User: The target is bacterial lactoylglutathione lyase: MIDQFGKVMIYVADPQRVAAFWEQTVGFVRVTTQELEGRVLSVELAPAAGHAASLVLFERATVAQMSPELNLGTPSILFGSHDAAGMRSRLEAAGVTVGELAHHGGRTTFNFADPEGNYFAVEQL
The starting minibinder, 91 residues long, is: LTVPDRVIRAAIEFQRKASKDKDFLKTDKPIQKVLEEFKKELSPEAQKDLREFLEAVKEVKAQYPDDGNAFSQVMMPKFHDFLNPLNADMQ

Structure prediction before any mutation:
């Protein structure tokens, strides 16, 4: 039986730049950074220190080399926020591409894009 | 190149070769070759971590000999976990 949701691998062109977005703009904490030959190879980030689940941003070019048959597509991810409307406003003010705040069936949601054009959704907890 | 850089490059190439060549791991010689290359440069703990990664590649390839996507999906978290102790276990 699964007892914990662990890690999601996301393959990005520039792990340093995308990690900066998650850390500095979205507010995730950096768990680990791995380098190869002076460049960032991967960054693991989580919503908070000690959080069970994390994102691992991996350099796409290296992963394509080592795993040529791997599907490198970004999965659909839904995040939860205690203040989705406030989060949307802060992201928009920071210049992030955001969708409209939507209200359907008692649920409040919006989406946003990372610097490479990958989209993620947020629901109000 | 630092010793960690050279180990990471060797691990990347080892996984790539295993992914592309069904015969690459028919014997343990490729694993032993990588371990011998770094024998004098790695602590006992780093040698153990490297061996465990290389053995994981062999085991996962045996489970998915004809499905490179499945092999790769299983291996990427294991490769990431291998990277985590590397700086602590080397030098």
């Amino acid at each position: 039986m699964i007892d914990q949701f662990g890690k999601v691998m996301i393959y990005v062109a520039d792990p340093q730049r995308v990690a900066a977005f998650w850390e500095q703009t979205v507010g995730f904490v950096r768990v680990t950074t791995q380098e190869l030959e002076g460049r960032v190879l991967s960054v693991e980030l989580a919503p908070a220190a000690g959080h069970a689940a994390s994102l691992v941003l991996f350099e796409r070019a290296t992963v394509a080399q080592m795993s040529p048959e791997l599907n490198l597509g970004t999965p659909s991810i839904l995040f939860g926020s205690h203040d989705a409307a406030g989060m949307r406003s802060r992201l928009e003010a920071a210049g992030v591409t955001v969708g409209e705040l939507a209200h359907h069936g008692g649920r409040t949601t919006f989406n946003f894009a990372d610097p490479e054009g990958n989209y993620f959704a947020v629901e109000q907890l | 190149l630092t010793v960690p850089d050279r180990v990471i490059r060797a691990a990347i190439e080892f996984q790539r070769k295993a992914s592309k060549d069904k015969d690459f791991l028919k014997t343990d010689k490729p694993i032993q070759k990588v371990l011998e290359e770094f024998k004098k440069e790695l602590s006992p703990e780093a040698q153990k971590d490297l061996r465990e990664f290389l053995e994981a590649v062999k085991e996962v390839k045996a489970q998915y000999p004809d499905d490179g996507n499945a092999f790769s999906q299983v291996m990427m978290p294991k490769f990431h976990d291998f990277l985590n102790p590397l700086n602590a276990d080397m030098q």
Where do they meet?

Advisor: Binder helix 1 runs along target Leu36 and Glu37 and the stretch from Thr62 to Pro68. Binder helix 4 covers the target strands bearing Lys7, Glu44, Val56 and Phe58, and reaches Met66 and the loop around Leu70. All structures and effects on binding here are computed, not measured, and reflect how a structure prediction model judges the interface.

User: What does changing binder serine 72 to lysine do?

Advisor: It is expected to reduce affinity, so the start remains the parent sequence, the one to beat. Ser72 in helix 4 rests against target Leu70. Lysine also reaches target Ser67 and hydrogen bonds to the Pro68 backbone, but binder Asn69 and His80 lose their hydrogen bonds and binder Gln73 leaves Leu70. The long side chain may push the helix out of place.

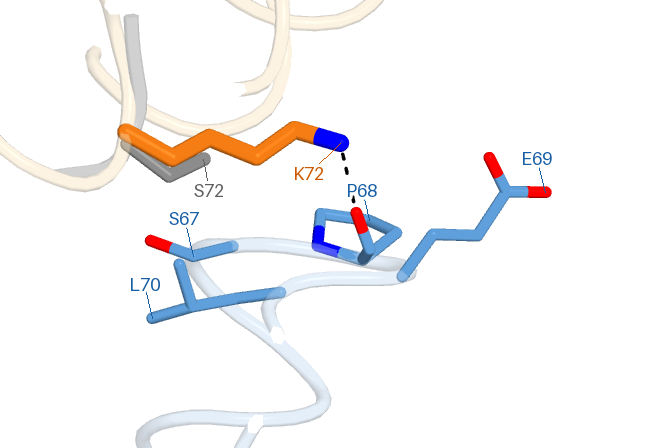
Binder serine 72 (gray) to lysine (orange), with target Ser67, Pro68, Glu69 and Leu70 in blue. The close-ups each come from a single predicted structure, whose polar contacts are dashed; the text follows the consensus of the predictions, so the two can differ.

User: What about binder asparagine 84 to threonine?

Advisor: The substitution is predicted to be harmless, but brings no gain and is not kept. Both side chains, on helix 4, only graze the target near Thr32 and Gln34.

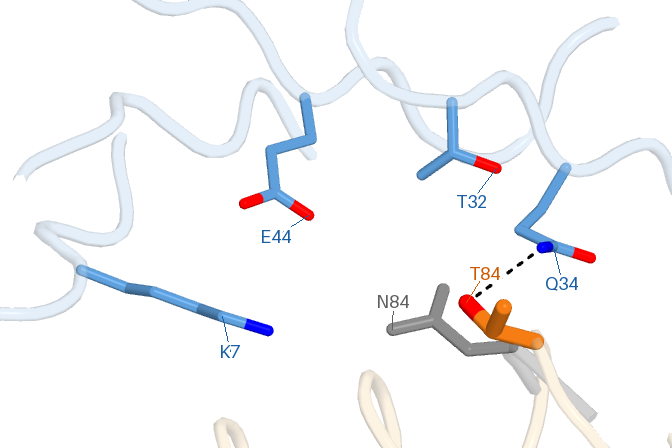
Binder asparagine 84 to threonine, with target Lys7, Thr32, Gln34 and Glu44.

User: And binder leucine 1 to asparagine?

Advisor: No change in affinity is expected, and the parent sequence stands. The terminal leucine leans on target Glu37, which asparagine hardly reaches. Binder Arg9 meanwhile gains contact with target Leu36 but nears the like charge of target Arg39.

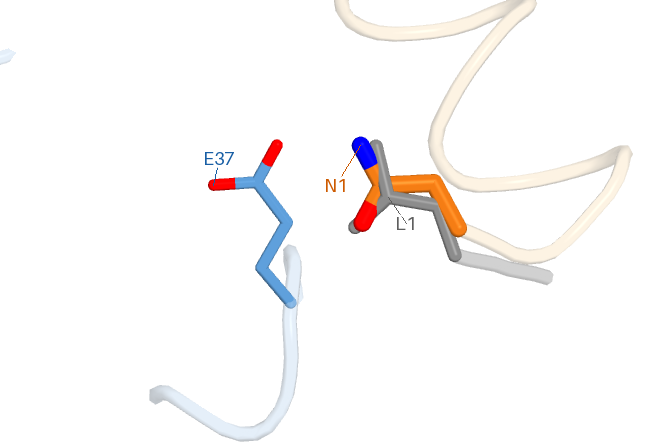
Binder leucine 1 to asparagine, with target Glu37.

User: How does binder glutamate 13 to tyrosine fare?

Advisor: It matches the parent sequence in silico and is set aside. Neither residue at this helix 1 position touches the target consistently. Nearby, binder Arg16 trades packing against target Gln65 for a hydrogen bond to its backbone, and binder Ile12 leaves target Thr62.

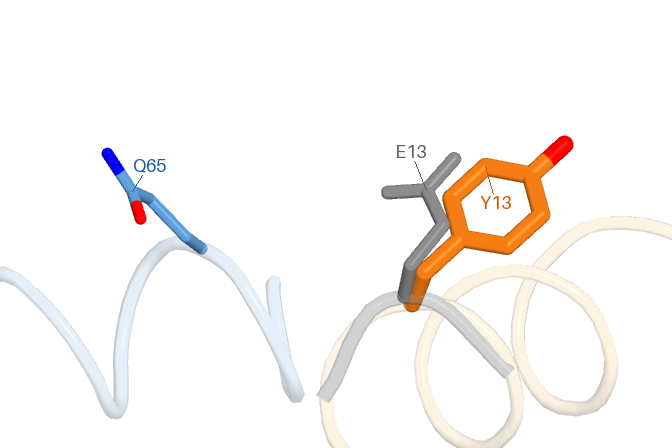
Binder glutamate 13 to tyrosine, with target Gln65.

User: Suppose the binder takes lysine 20 to leucine together with histidine 80 to tyrosine?

Advisor: This design outperforms in silico and becomes the parent sequence. Leu20 in helix 1 lies against target Pro68 as lysine does, offering a nonpolar partner for the ring. In helix 4, His80 hydrogen bonds to target Lys7 and sits over Glu44, Val56 and Phe58. Tyr80 touches all of these, adds target Met9 and donates its hydrogen bond to Glu44. Binder Asp81 loses its salt bridge to target Lys7, while binder Ile12 gains target Gln65. This comparison alone cannot divide the credit between the substitutions.

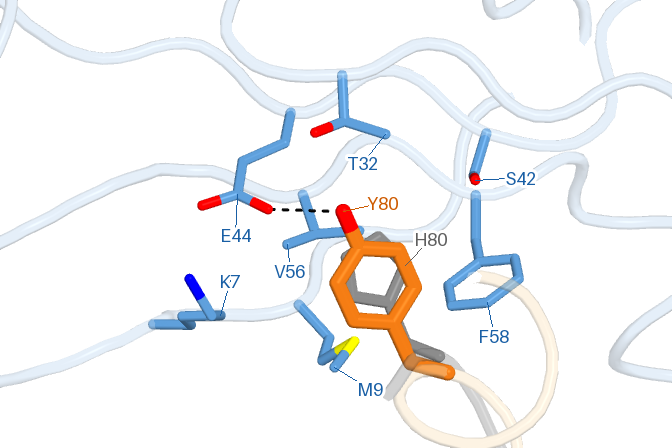
Binder histidine 80 to tyrosine, with target residues including Lys7, Met9, Glu44, Val56 and Phe58.

User: What happens with binder serine 72 to glycine?

Advisor: It is expected to enhance affinity and is carried forward. Serine presses against target Leu70, whereas glycine only skims Ser67 and Leu70. In helix 1, binder Arg16 gains a hydrogen bond between its backbone and that of target Met66, and binder Arg9 settles against target Glu37. Given the predicted harm from lysine here, a plausible reading is that less bulk lets the binder seat more closely.

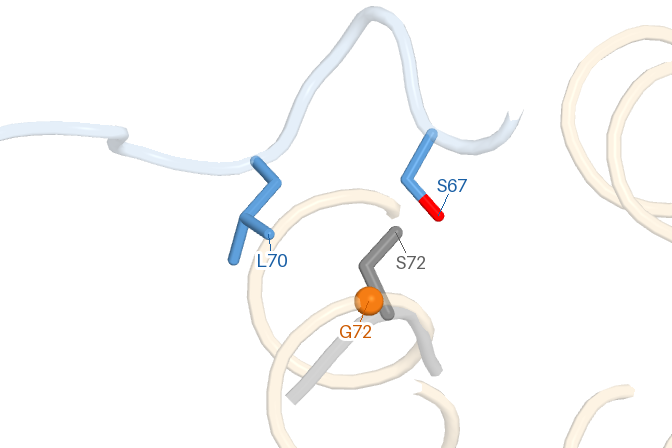
Binder serine 72 to glycine, with target Ser67 and Leu70.

User: How about binder isoleucine 12 to tyrosine plus asparagine 69 to leucine?

Advisor: The pair is predicted to be very harmful and is dropped. Ile12 in helix 1 fits against target Thr62, Gln65 and Met66, and tyrosine exchanges Gln65 for Leu36. In helix 4, Leu69 touches target Leu70 but cannot make asparagine's side-chain hydrogen bond to the Asn71 backbone. Binder Gly68 gains a backbone hydrogen bond to target Glu69, yet the Arg9 and Arg16 contacts that come with Gly72 disappear. Crowding by the ring, the missing Asn69 bond or both could be responsible.

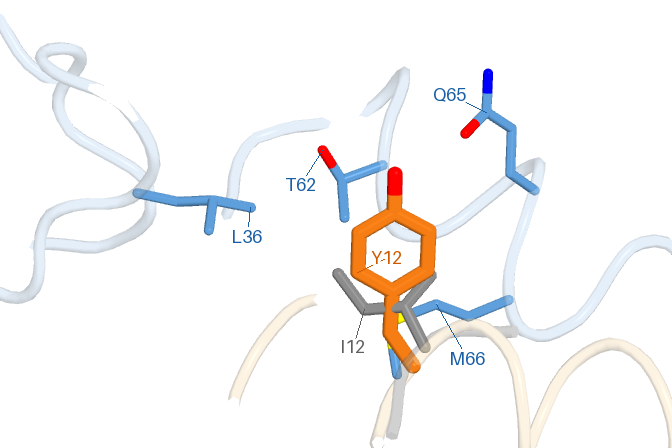
Binder isoleucine 12 to tyrosine, with target Leu36, Thr62, Gln65 and Met66.

User: And binder arginine 16 to serine with glycine 68 to lysine?

Advisor: Predicted affinity holds steady, so neither is kept. Ser16 stays against target Met66 and hydrogen bonds to the Gln65 backbone, in place of arginine's backbone bond to Met66. Lys68 in helix 4 forms a salt bridge with target Glu69, which glycine scarcely meets. Binder Arg9 and Ile12 lose some packing, so gains and losses may cancel.

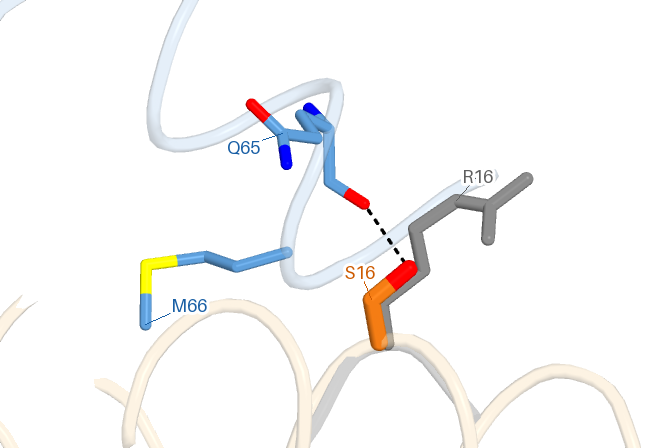
Binder arginine 16 to serine, with target Gln65 and Met66.

User: What if binder tyrosine 80 goes back to histidine?

Advisor: The reversal is predicted to be harmless, though Tyr80 stays in the parent sequence. Histidine gives up target Met9 and the hydrogen bond to Glu44, but bonds to Lys7 again. Binder Asp81 recovers its salt bridge, and binder Met76 gains target Tyr11. Either ring seems to suit this patch. That hints that Leu20 matters in the earlier pair, although Gly72 is now present too.

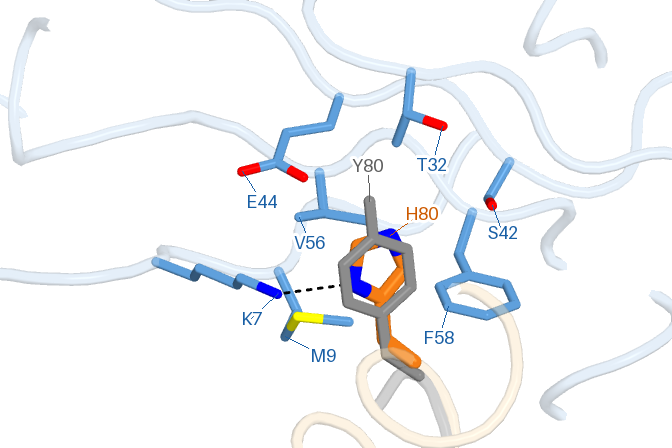
Binder tyrosine 80 to histidine, with target residues including Lys7, Met9, Glu44, Val56 and Phe58.

User: What comes of binder arginine 9 to lysine?

Advisor: This design ties with the parent sequence in silico and is not adopted. Lysine preserves the positive charge and the salt bridge from helix 1 to target Glu37. It adds contact with target Leu36, while binder Leu1 slips off Glu37.

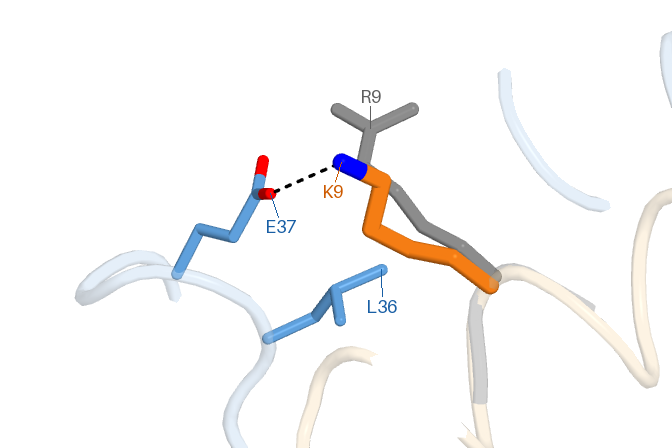
Binder arginine 9 to lysine, with target Leu36 and Glu37.

User: And binder glutamine 15 to tyrosine?

Advisor: Affinity is expected to stay about the same, so Gln15 remains. Both residues reach from helix 1 to touch target Met66 and hydrogen bond to Ser67. With tyrosine, the Met66 backbone bonds to binder Ser19 instead of Arg16, and binder Ile12 loses target Thr62 and Gln65, apparently an even exchange.

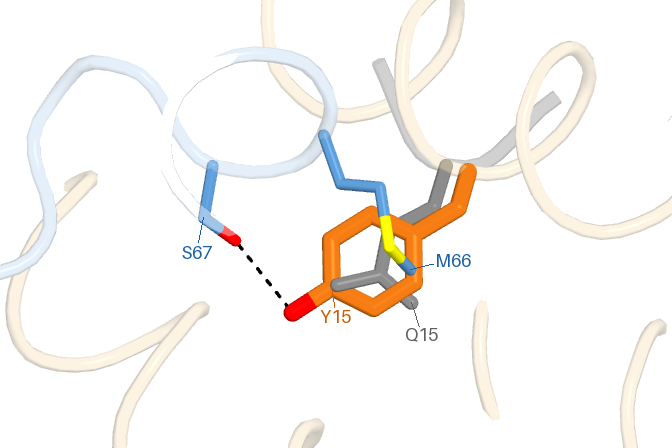
Binder glutamine 15 to tyrosine, with target Met66 and Ser67.

User: How does binder arginine 9 to methionine compare?

Advisor: It is predicted to be neutral and is not kept. Methionine lies along target Leu36 and Glu37 without arginine's salt bridge. That suggests the charge pair contributes little, or that nonpolar contact can replace it.

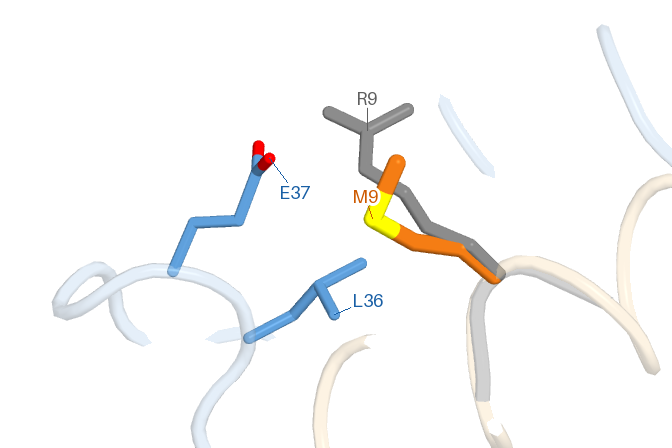
Binder arginine 9 to methionine, with target Leu36 and Glu37.

User: What about binder proline 85 to lysine?

Advisor: This substitution is predicted to be helpful and joins the parent sequence. The contacts do not explain why: neither residue has a lasting hold on the target, and binder Ile12 loses target Gln65. Proline lacks the backbone amide hydrogen that helical bonding uses, so replacing it may steady helix 4.

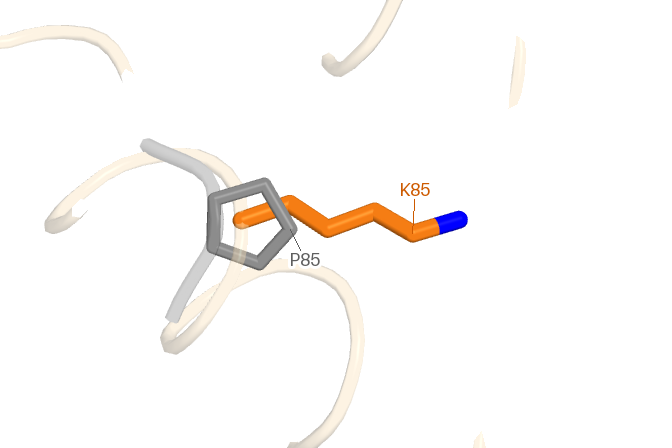
Binder proline 85 to lysine, with no target residue close enough to be drawn.

User: On this parent sequence, what does binder leucine 1 to asparagine do?

Advisor: Again it is predicted to be harmless, and Leu1 stays. The contact with target Glu37 fades as before, which suggests that the binder depends little on it.

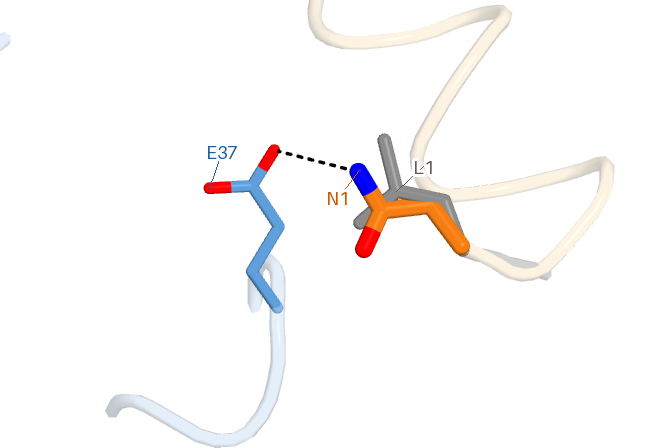
Binder leucine 1 to asparagine, beside target Glu37.

User: And binder serine 19 to threonine?

Advisor: The design performs like the parent sequence in silico and is left aside. Serine in helix 1 only brushes the target from Met66 to Glu69. Threonine, with its extra methyl group, meets Pro68 and Glu69 more fully, and the binder Gly68 backbone hydrogen bonds to Glu69. These added contacts bring no evident benefit.

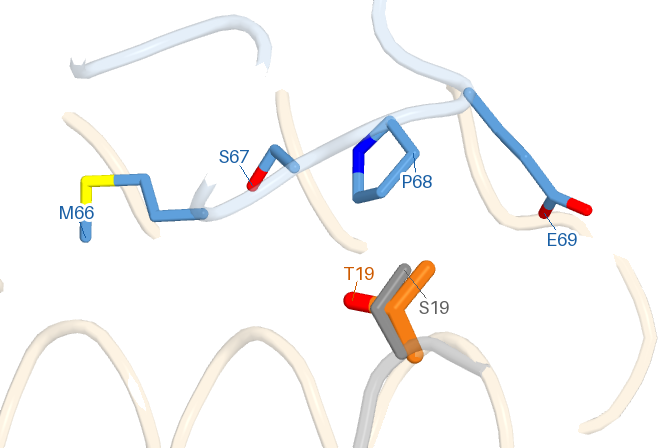
Binder serine 19 to threonine, with target Met66, Ser67, Pro68 and Glu69.

User: What follows from binder isoleucine 12 to arginine with methionine 76 to tyrosine?

Advisor: Together they are expected to reduce affinity sharply, and both are dropped. Arg12 keeps isoleucine's contacts with target Thr62 and Met66 and hydrogen bonds to Gln65, but brings positive charge close to target Arg39. Met76 in helix 4 nestles among target Tyr11, Phe58, Val63 and Met66, whereas tyrosine touches only Met9. Binder Pro77 loses target Met9, and binder Arg16 loses its backbone bond. Charge repulsion and a rigid ring unable to follow methionine into its pocket are both plausible causes, and neither is isolated.

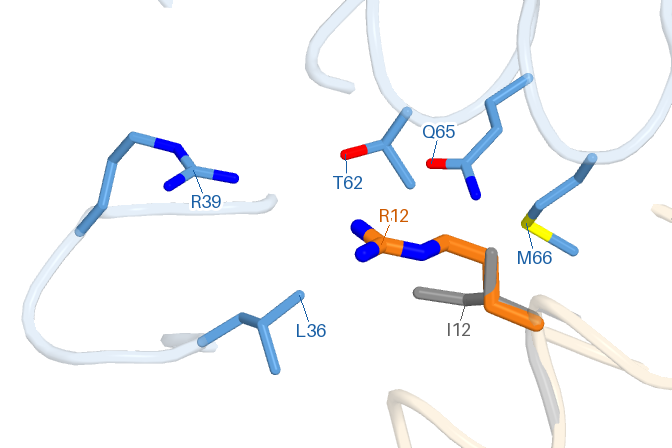
Binder isoleucine 12 to arginine, with target Leu36, Arg39, Thr62, Gln65 and Met66.

User: Which design ranks highest overall?

Advisor: The one combining lysine 20 to leucine, serine 72 to glycine, histidine 80 to tyrosine and proline 85 to lysine. It far outperforms the start in silico, with a confidently predicted interface.
Its sequence is: LTVPDRVIRAAIEFQRKASLDKDFLKTDKPIQKVLEEFKKELSPEAQKDLREFLEAVKEVKAQYPDDGNAFGQVMMPKFYDFLNKLNADMQ

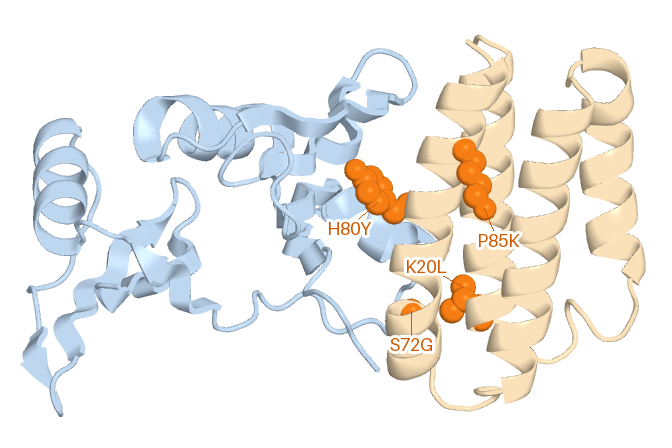
The whole final complex, with the target pale blue, the binder pale orange and side chains that differ from the start as orange spheres.

User: What does this target want from a binder?

Advisor: The predictions favor nonpolar cover for target Phe58, Met66 and their neighbors, supplied by binder Ile12, Met76, Phe79 and Leu83. Beside these, binder position 80 suits a ring that can hydrogen bond, either tyrosine or histidine. Binder Gln15, Arg16 and Asn69 add hydrogen bonds to target Ser67, Met66 and Asn71.

They also favor glycine at binder position 72 opposite target Leu70, lysine over proline at 85, and probably leucine at 20 against target Pro68. Binder positions 1, 9, 13, 15, 19 and 84 tolerate the alternatives tried.

They disfavor lysine's bulk at binder position 72 and, most strongly, the designs that pair a large residue at 12 with the loss of Asn69 or Met76, although the blame within each pair remains open.